# Fitting a two-helix minibinder to a RES domain

How does a small protein cover a surface that mixes greasy side chains, exposed backbone and both kinds of charge? That is the problem posed by this RES domain-containing protein from Microbacteriaceae, and the 69-residue binder meets it with two helices and a C-terminal tail. Every structure and binding outcome here is computed, and none comes from measurement.

Target: MAGEGLPVSREPGTVWRVGYAPNPWEWTDWKFANTDGRFDGRWDDPAGQYRTLYVAESAIACFIEVLAKFRPDPRVAEGLGEIESDDVDEIAFPTLSPGSVSTDWIENRRIGSATLRGAYVQVTHAAAVASLRPDWVSPARRLGVTEFDTSALKDSGSRALTQAISRYLYETTVESQPAYSGVEFASRHGDDLRLWAIFEYPNHALVSPELADITDEPLTAAHPALQEAMTLFQLTWVDQ

Starting binder: SLYEEFKAAVKRYNELQDELRELFEEYGLDIEDEEIREIAKAIAKELFRVNYRVHLLDIQMGDPDNFDV

Folding the sequences together gives this model.
């Protein structure tokens, strides 16, 4: 029996996504895959044969996920304030100081919500970790992770383990049908942030059938959740 | 690929920040040693260029799956 002992959340409800126009809810176009044909997301297929779509429980969780890469090191930012600006300001090339985000980043992005349906393995749940550990602790050790626990599932440096688990769950069937629609997991940026990775099964359309009631709108700098995420990461807008 | 260039740029951004952090931790935030301060300025210059490149690549990718999961 596939999935015995795995906690499953069903019919998650309202989810949020920020992404590029025209339709942020489509599976990522294969042209964006790496040269080996694979995507690099935590729950993406290590064989490059199916896609995933990431959604979040709230608008601010979306912005945390997409802005985290721009985070400044606070100690570095403080020290840069003490460096004479004449040498740095003399750079003839376009530059951005750490913590500055170009207002161009907002252009062509949309923010929206949908109703998410389906069954999602709660992979960062204690019961999931316990159920998976017997088969996955040895693969984890071969990848340089000392133990199979939630820190292994949130590791920022190694996604090979979680990608392998993703494929195992993707291939799990009950009565010859996919057992799961995807995974539900806690963000590595905060345990209070709930995310889902939605699996693309054969014959799915450009937008997952698990998404209903889709609405989205152009993103603006005035969006309150965007402003909150910018403050959280100590980011500021600069006009380019 | 554009995505591979983006990931490399993000990695470089973080490496340069680590280098500067090490200098500030060793010499203080207001570096008095002129030779070390010139090294810090050179790293900062490259950091600013790489951070701009990260932003350019992020915009150019147009990748709808941009969550940093």
């Amino acid at each position: 029996m596939a999935g015995e002992g795995l906690p499953v959340s069903r019919e998650p409800g309202t989810v949020w996504r920020v992404g590029y126009a025209p339709n942020p809810w489509e599976w990522t176009d294969w042209k964006f895959a790496n040269t080996d044909g694979r995507f690099d997301g935590r729950w993406d297929d290590p064989a490059g044969q199916y896609r995933t779509l990431y959604v979040a429980e709230s608008a601010i969780a979306c912005f945390i996920e997409v802005l985290a890469k721009f985070r400044p090191d606070p100690r570095v930012a403080e020290g840069l304030g003490e460096i004479e600006s004449d040498d740095v300001d003399e750079i003839a090339f376009p530059t951005l100081s750490p913590g500055s985000v170009s207002t161009d980043w907002i252009e062509n992005r949309r923010i929206g919500s949908a109703t998410l349906r389906g069954a999602y393995v709660q992979v960062t749940h204690a019961a999931a970790v316990a159920s998976l550990r017997p088969d996955w602790v040895s693969p984890a050790r071969r990848l340089g992770v000392t133990e199979f626990d939630t820190s292994a599932l949130k590791d920022s440096g190694s996604r090979a383990l979680t990608q392998a688990i993703s494929r195992y769950l993707y291939e799990t069937t009950v009565e010859s049908q996919p057992a799961y629609s995807g995974v539900e997991f806690a963000s590595r940026h905060g345990d209070d942030l709930r995310l889902w990775a939605i699996f693309e099964y054969p014959n799915h359309a450009l937008v997952s059938p698990e998404l209903a009631d889709i609405t989205d709108e152009p993103l603006t700098a005035a969006h309150p959740a965007l402003q909150e995420a910018m403050t959280l990461f100590q980011l500021t807008w600069v006009d380019q | 690929s554009l995505y591979e260039e983006f990931k490399a740029a993000v990695k470089r951004y973080n490496e340069l920040q680590d280098e500067l952090r090490e200098l500030f931790e060793e010499y203080g935030l207001d570096i008095e040693d002129e030779e070390i301060r010139e090294i810090a300025k050179a790293i900062a210059k490259e950091l600013f260029r790489v951070n701009y490149r990260v932003h350019l690549l992020d915009i150019q990718m147009g990748d709808p799956d941009n969550f940093d999961v």

Changes always refer to the binder, and target residues are marked as such.

## Step 1: A40K, F48K, I59V

All three sit in helix 2. A40 grazes target I83, F48 rests on target L80 and T95 through P98, and I59 contacts target D104 and W105.

Predicted binding remains comparable, so the starting sequence stays the working design. K40 still only grazes, and V59 lets go of both partners. K48 keeps target T95 and L96, including the backbone hydrogen bond to L96, which suggests the ring is dispensable.

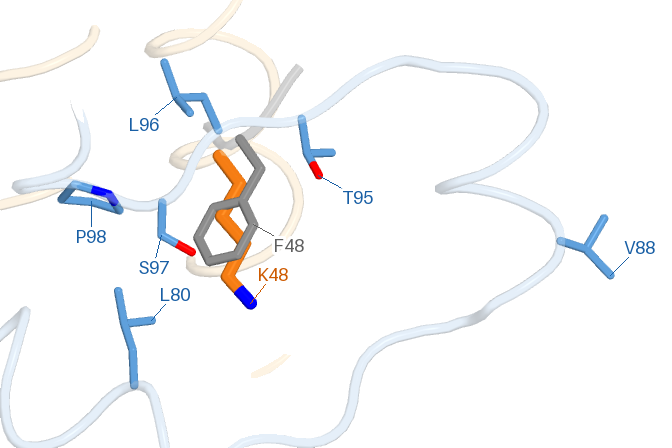
F48K beside target L80 and T95 through P98, with the old side chain gray, the new one orange and target residues blue. The close-ups each come from a single predicted structure, whose polar contacts are dashed; the discussion ignores those that don't recur across predictions.

## Step 2: F48M, P64M, V69L

F48 lies on that same patch. In the tail, P64 touches target R17, T28 and F32, while V69 contacts target G41, R42, Y54, R159 and F185.

With these in place, the binder is predicted to outperform the working design, and replaces it. M48 covers target T95 through S97, M64 keeps F32, and L69's backbone bonds to target R188. Nearby, D65 gains a hydrogen bond to target Y54's backbone. The tail may settle better, but no single change can take the credit.

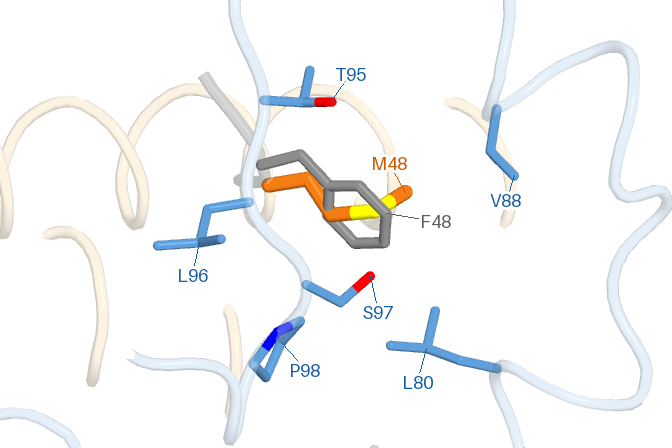
F48M with target L80 and T95 through P98.

## Step 3: R21V, D63P

R21 in helix 1 forms a salt bridge with target D73, and D63 in the tail leans on target F32.

When these are modeled, the complex is destabilized. V21 touches target D73 and R75 without pairing charges, while P63 keeps F32 and adds a backbone bond to target T28. Proline may restrict the tail, though the cause isn't isolated.

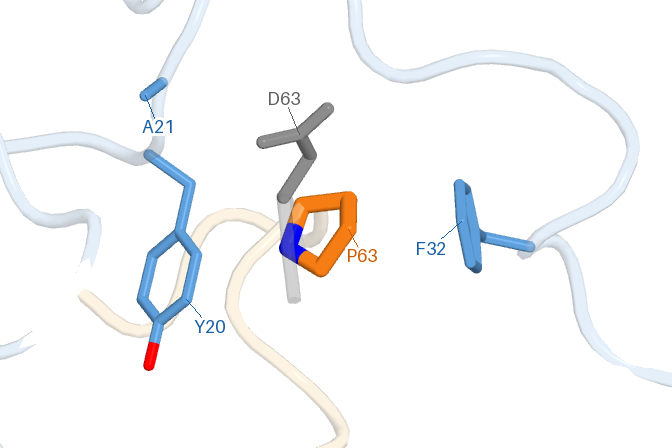
D63P near target Y20, A21 and F32.

## Step 4: D58M, D65V

D58 in helix 2 pairs with target K69 and R109 and hydrogen-bonds to W105. D65 pairs with target R17 and bonds to Y54's backbone.

Introduce these, and the prediction is much looser binding. M58 merely rests on target K69 and F70, and V65 brushes target T28. Removing both carboxylates probably leaves the target's basic groups poorly compensated.

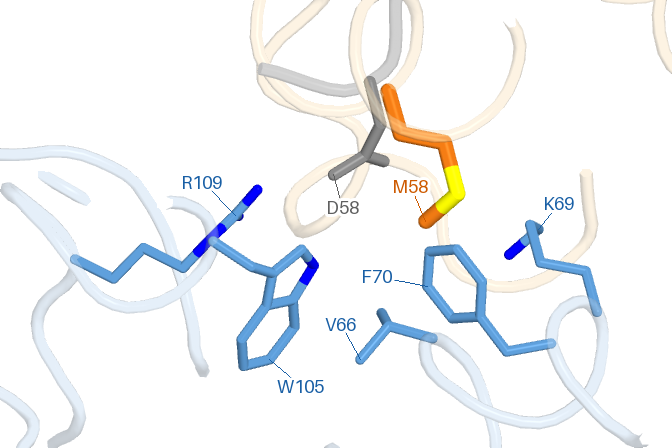
D58M among target K69, F70, W105 and R109.

## Step 5: H55N, N66D

H55 in helix 2 contacts target F70, L96 and V101 and bonds to S100's backbone. N66 in the tail only skirts target E65, V66, K69 and R109.

These changes presumably make the binder superior, and both carry forward. N55 bonds to the backbone of target S100 and S102, and D66 forms salt bridges with target K69 and R109. An amide suits exposed backbone and an acid suits a basic patch, so either could contribute.

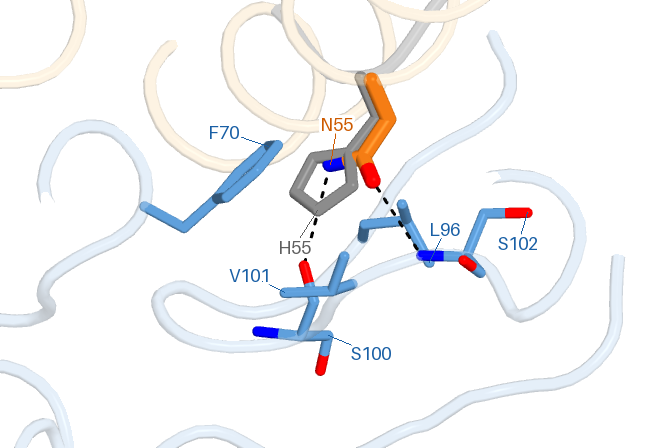
H55N with target F70, L96 and S100 through S102.

## Step 6: L29I, L47E, L69R

L29, between the helices, touches target E78 and G79. L47 in helix 2 covers target P98, and L69's backbone bonds to target R188.

Predicted binding deteriorates sharply. The variant cannot be placed reliably, so there are no new contacts to read. Charge against a proline ring, or arginine among target arginines, could plausibly be responsible.

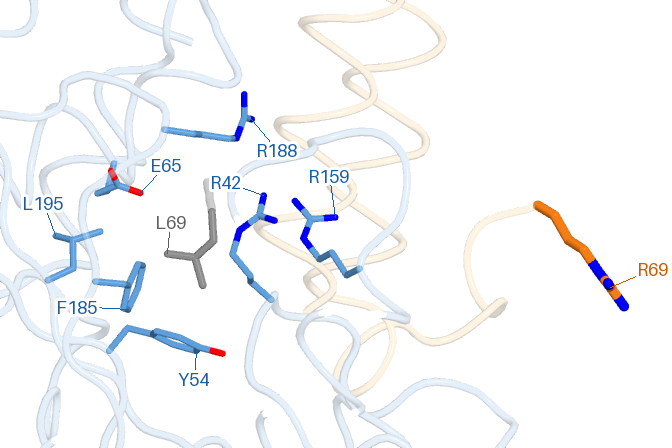
L69R laid onto the earlier design's pose, near target R42, R159, F185 and R188.

## Step 7: E4R, A44R, N55S

E4 in helix 1 touches target N34, A44 in helix 2 grazes target L80, and N55 bonds to the target backbone.

This variant is predicted to underperform the working design. R4 pairs with target D36 but approaches R38, and R44 pairs with target E90. S55 loses its backbone hydrogen bonds, perhaps because serine is too short, and the new salt bridges apparently don't compensate.

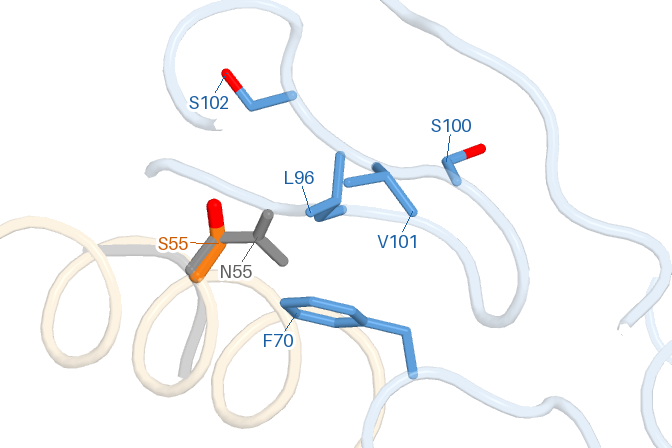
N55S beside target F70, L96, S100 and S102.

## Step 8: L20Q, L47R

L20 in helix 1 rests on target V76, and L47 on target P98.

In the model, the complex is strongly destabilized. Q20 touches target V76 and L80, and R47 still reaches P98, but Y13 loses its hold on target F70. Polar groups probably suit these greasy spots poorly. Both charged replacements of L47 accompany large losses, though neither comes alone.

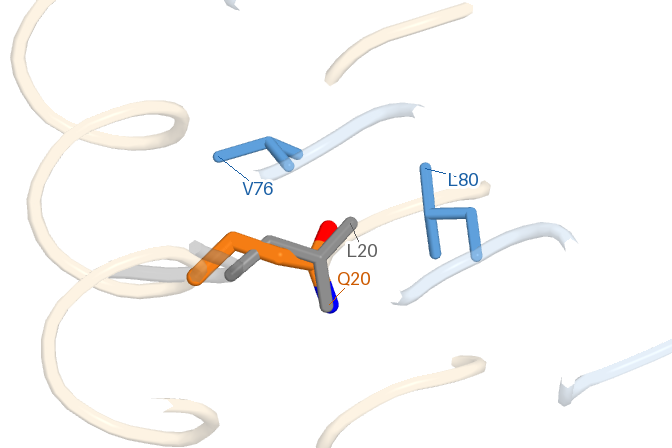
L20Q next to target V76 and L80.

## Step 9: S1H, K45Y

The N-terminal S1 touches target N34, and K45 in helix 2 pairs with target D86 and D89.

With these, we can expect steady binding, and the working design stays. H1 moves to target T35, and Y45 lies on target F93 and T95. Aromatic contact may offset the lost salt bridges.

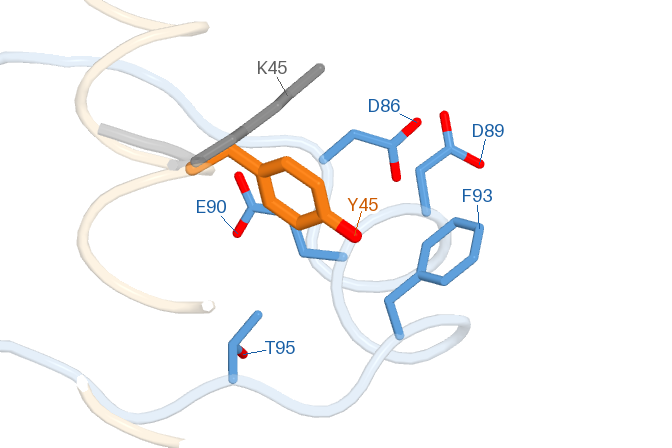
K45Y with target D86, D89, F93 and T95.

## Step 10: V10I, F24M, K45R

In helix 1, V10 touches target K69 and F24 covers target V76, G79 and I83. K45 pairs with target D86 and D89.

This set presumably leaves the binder on par with the working design, and isn't kept. I10 retains target K69, M24 gives up only I83, and R45 switches to target D87. Each preserves its chemical character, which likely explains the tolerance.

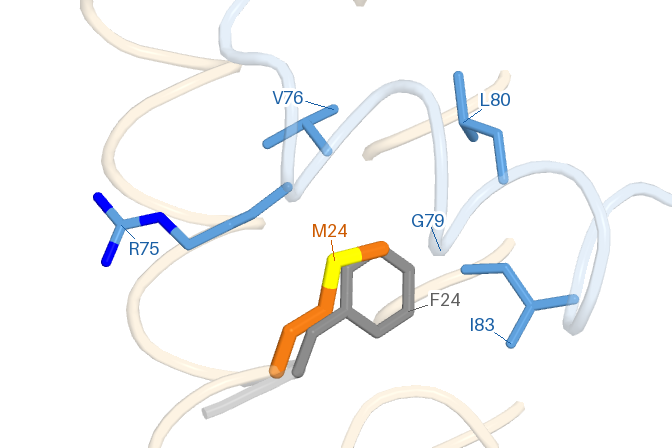
F24M against target V76, G79 and I83.

## Step 11: K45Y, D63N

K45 again starts paired with target D86 and D89, while D63's backbone bonds to target T28.

Modeled binding remains comparable, and neither change is adopted. Y45 touches target T95 and bonds to D89's backbone. N63 keeps the bond to target T28, which needs no side-chain charge.

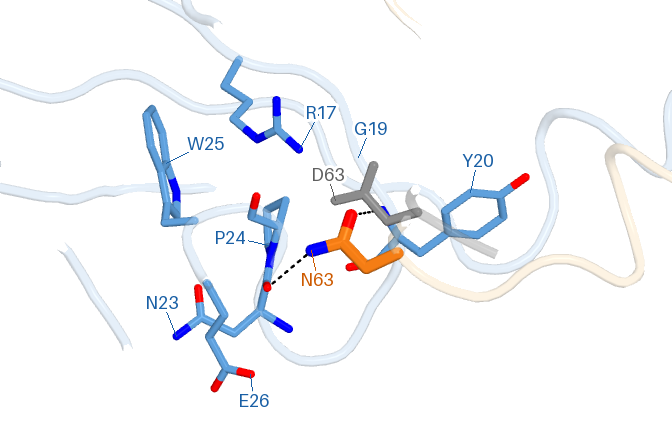
D63N near target R17, Y20 and W25.

## Step 12: N55D, I59L, F67Y

N55 bonds to target S100 and S102, and I59 touches target D104. F67 in the tail nestles among target Y54, V55, C62, E65 and V66.

The binder is predicted to fall behind the working design. L59 adds target W105, and Y67 trades V55 for a bond to target V18's backbone. D55 loses target F70 and S100. Aspartate cannot donate hydrogen bonds as asparagine does, which may contribute.

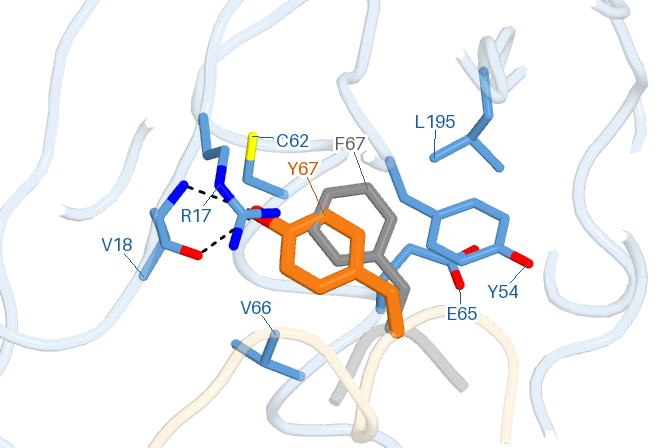
F67Y among target V18, Y54, C62, E65 and V66.

## Step 13: R21M, V54I

R21 pairs with target D73, and V54 in helix 2 rests on target F70.

The modeled complex is destabilized. M21 touches target D73 and R75 without a salt bridge, and I54 keeps F70. D58 also loses its pairing with target K69, so the bulkier isoleucine may disturb that neighborhood.

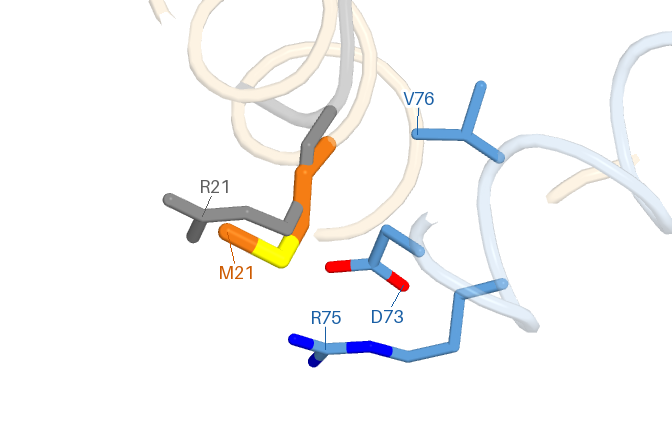
R21M with target D73, R75 and V76.

## Step 14: F6L, N51S

F6 in helix 1 touches target K69. N51 in helix 2 bonds to the backbone of target L96, S97 and S100.

The prediction is tighter binding, and this becomes the working design. L6 keeps target K69, and S51 keeps the bonds to L96 and S97 but not S100. Smaller side chains may fit more easily, but the contacts don't explain the gain.

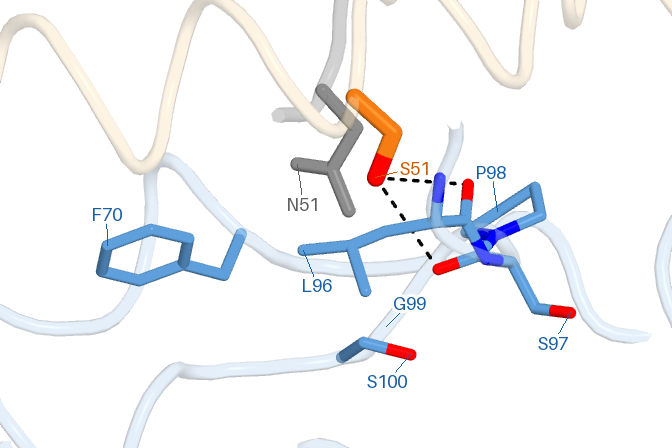
N51S beside target L96 through S100.

## Step 15: E4Y, R21G

E4 hydrogen-bonds to target N34, and R21 pairs with target D73.

These presumably leave the binder level with the working design, which stands. Y4 and G21 hardly reach the target, while D18 gains a salt bridge with target R75. R21's pairing therefore looks replaceable, and its loss alone may not explain steps 3 and 13.

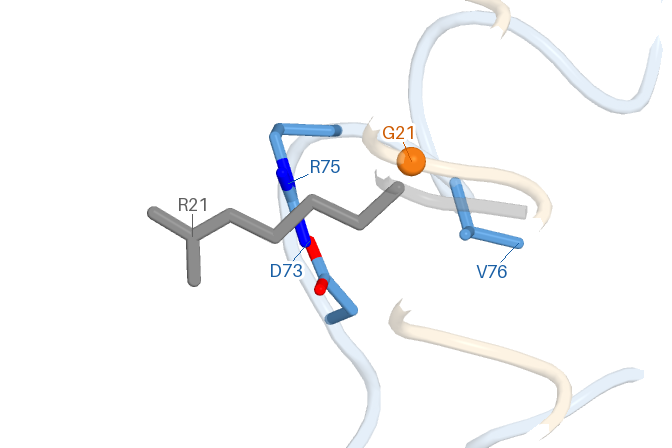
R21G near target D73, R75 and V76.

## What this target wants

The best design comes from step 14 and carries F6L, F48M, N51S, H55N, P64M, N66D and V69L. It is predicted to bind far better than the start, with a confidently modeled interface.

Final binder: SLYEELKAAVKRYNELQDELRELFEEYGLDIEDEEIREIAKAIAKELMRVSYRVNLLDIQMGDMDDFDL

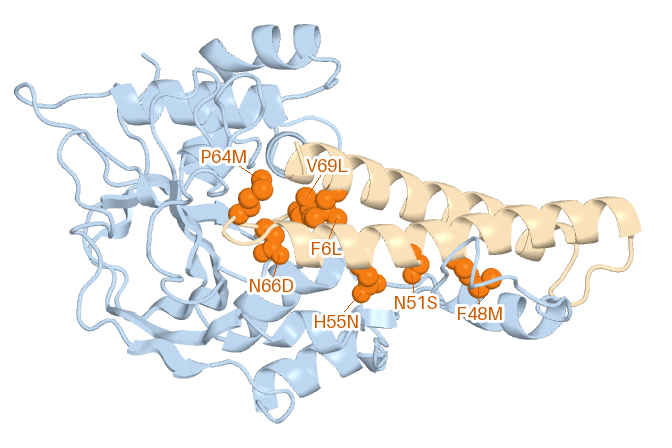
The final complex, with the target pale blue, the binder pale orange and side chains that differ from the start as orange spheres.

The predictions favor acids at binder positions 58, 65 and 66, facing target K69, R109 and R17. They favor leucine at 20 and 47, against target V76 and P98. Along the exposed backbone of target L96 through S102, they favor serine at 51 and asparagine at 55. Binder Y13 on target F70 and P98, and F67 among target Y54, C62 and V66, supply aromatic contacts, though their separate worth is untested.

Positions 45 and 48 look forgiving. The changes to avoid are those that strip the acids at 58 and 65, make 20 or 47 polar, or put serine or aspartate at 55. Since every step combines changes, these preferences remain inferences.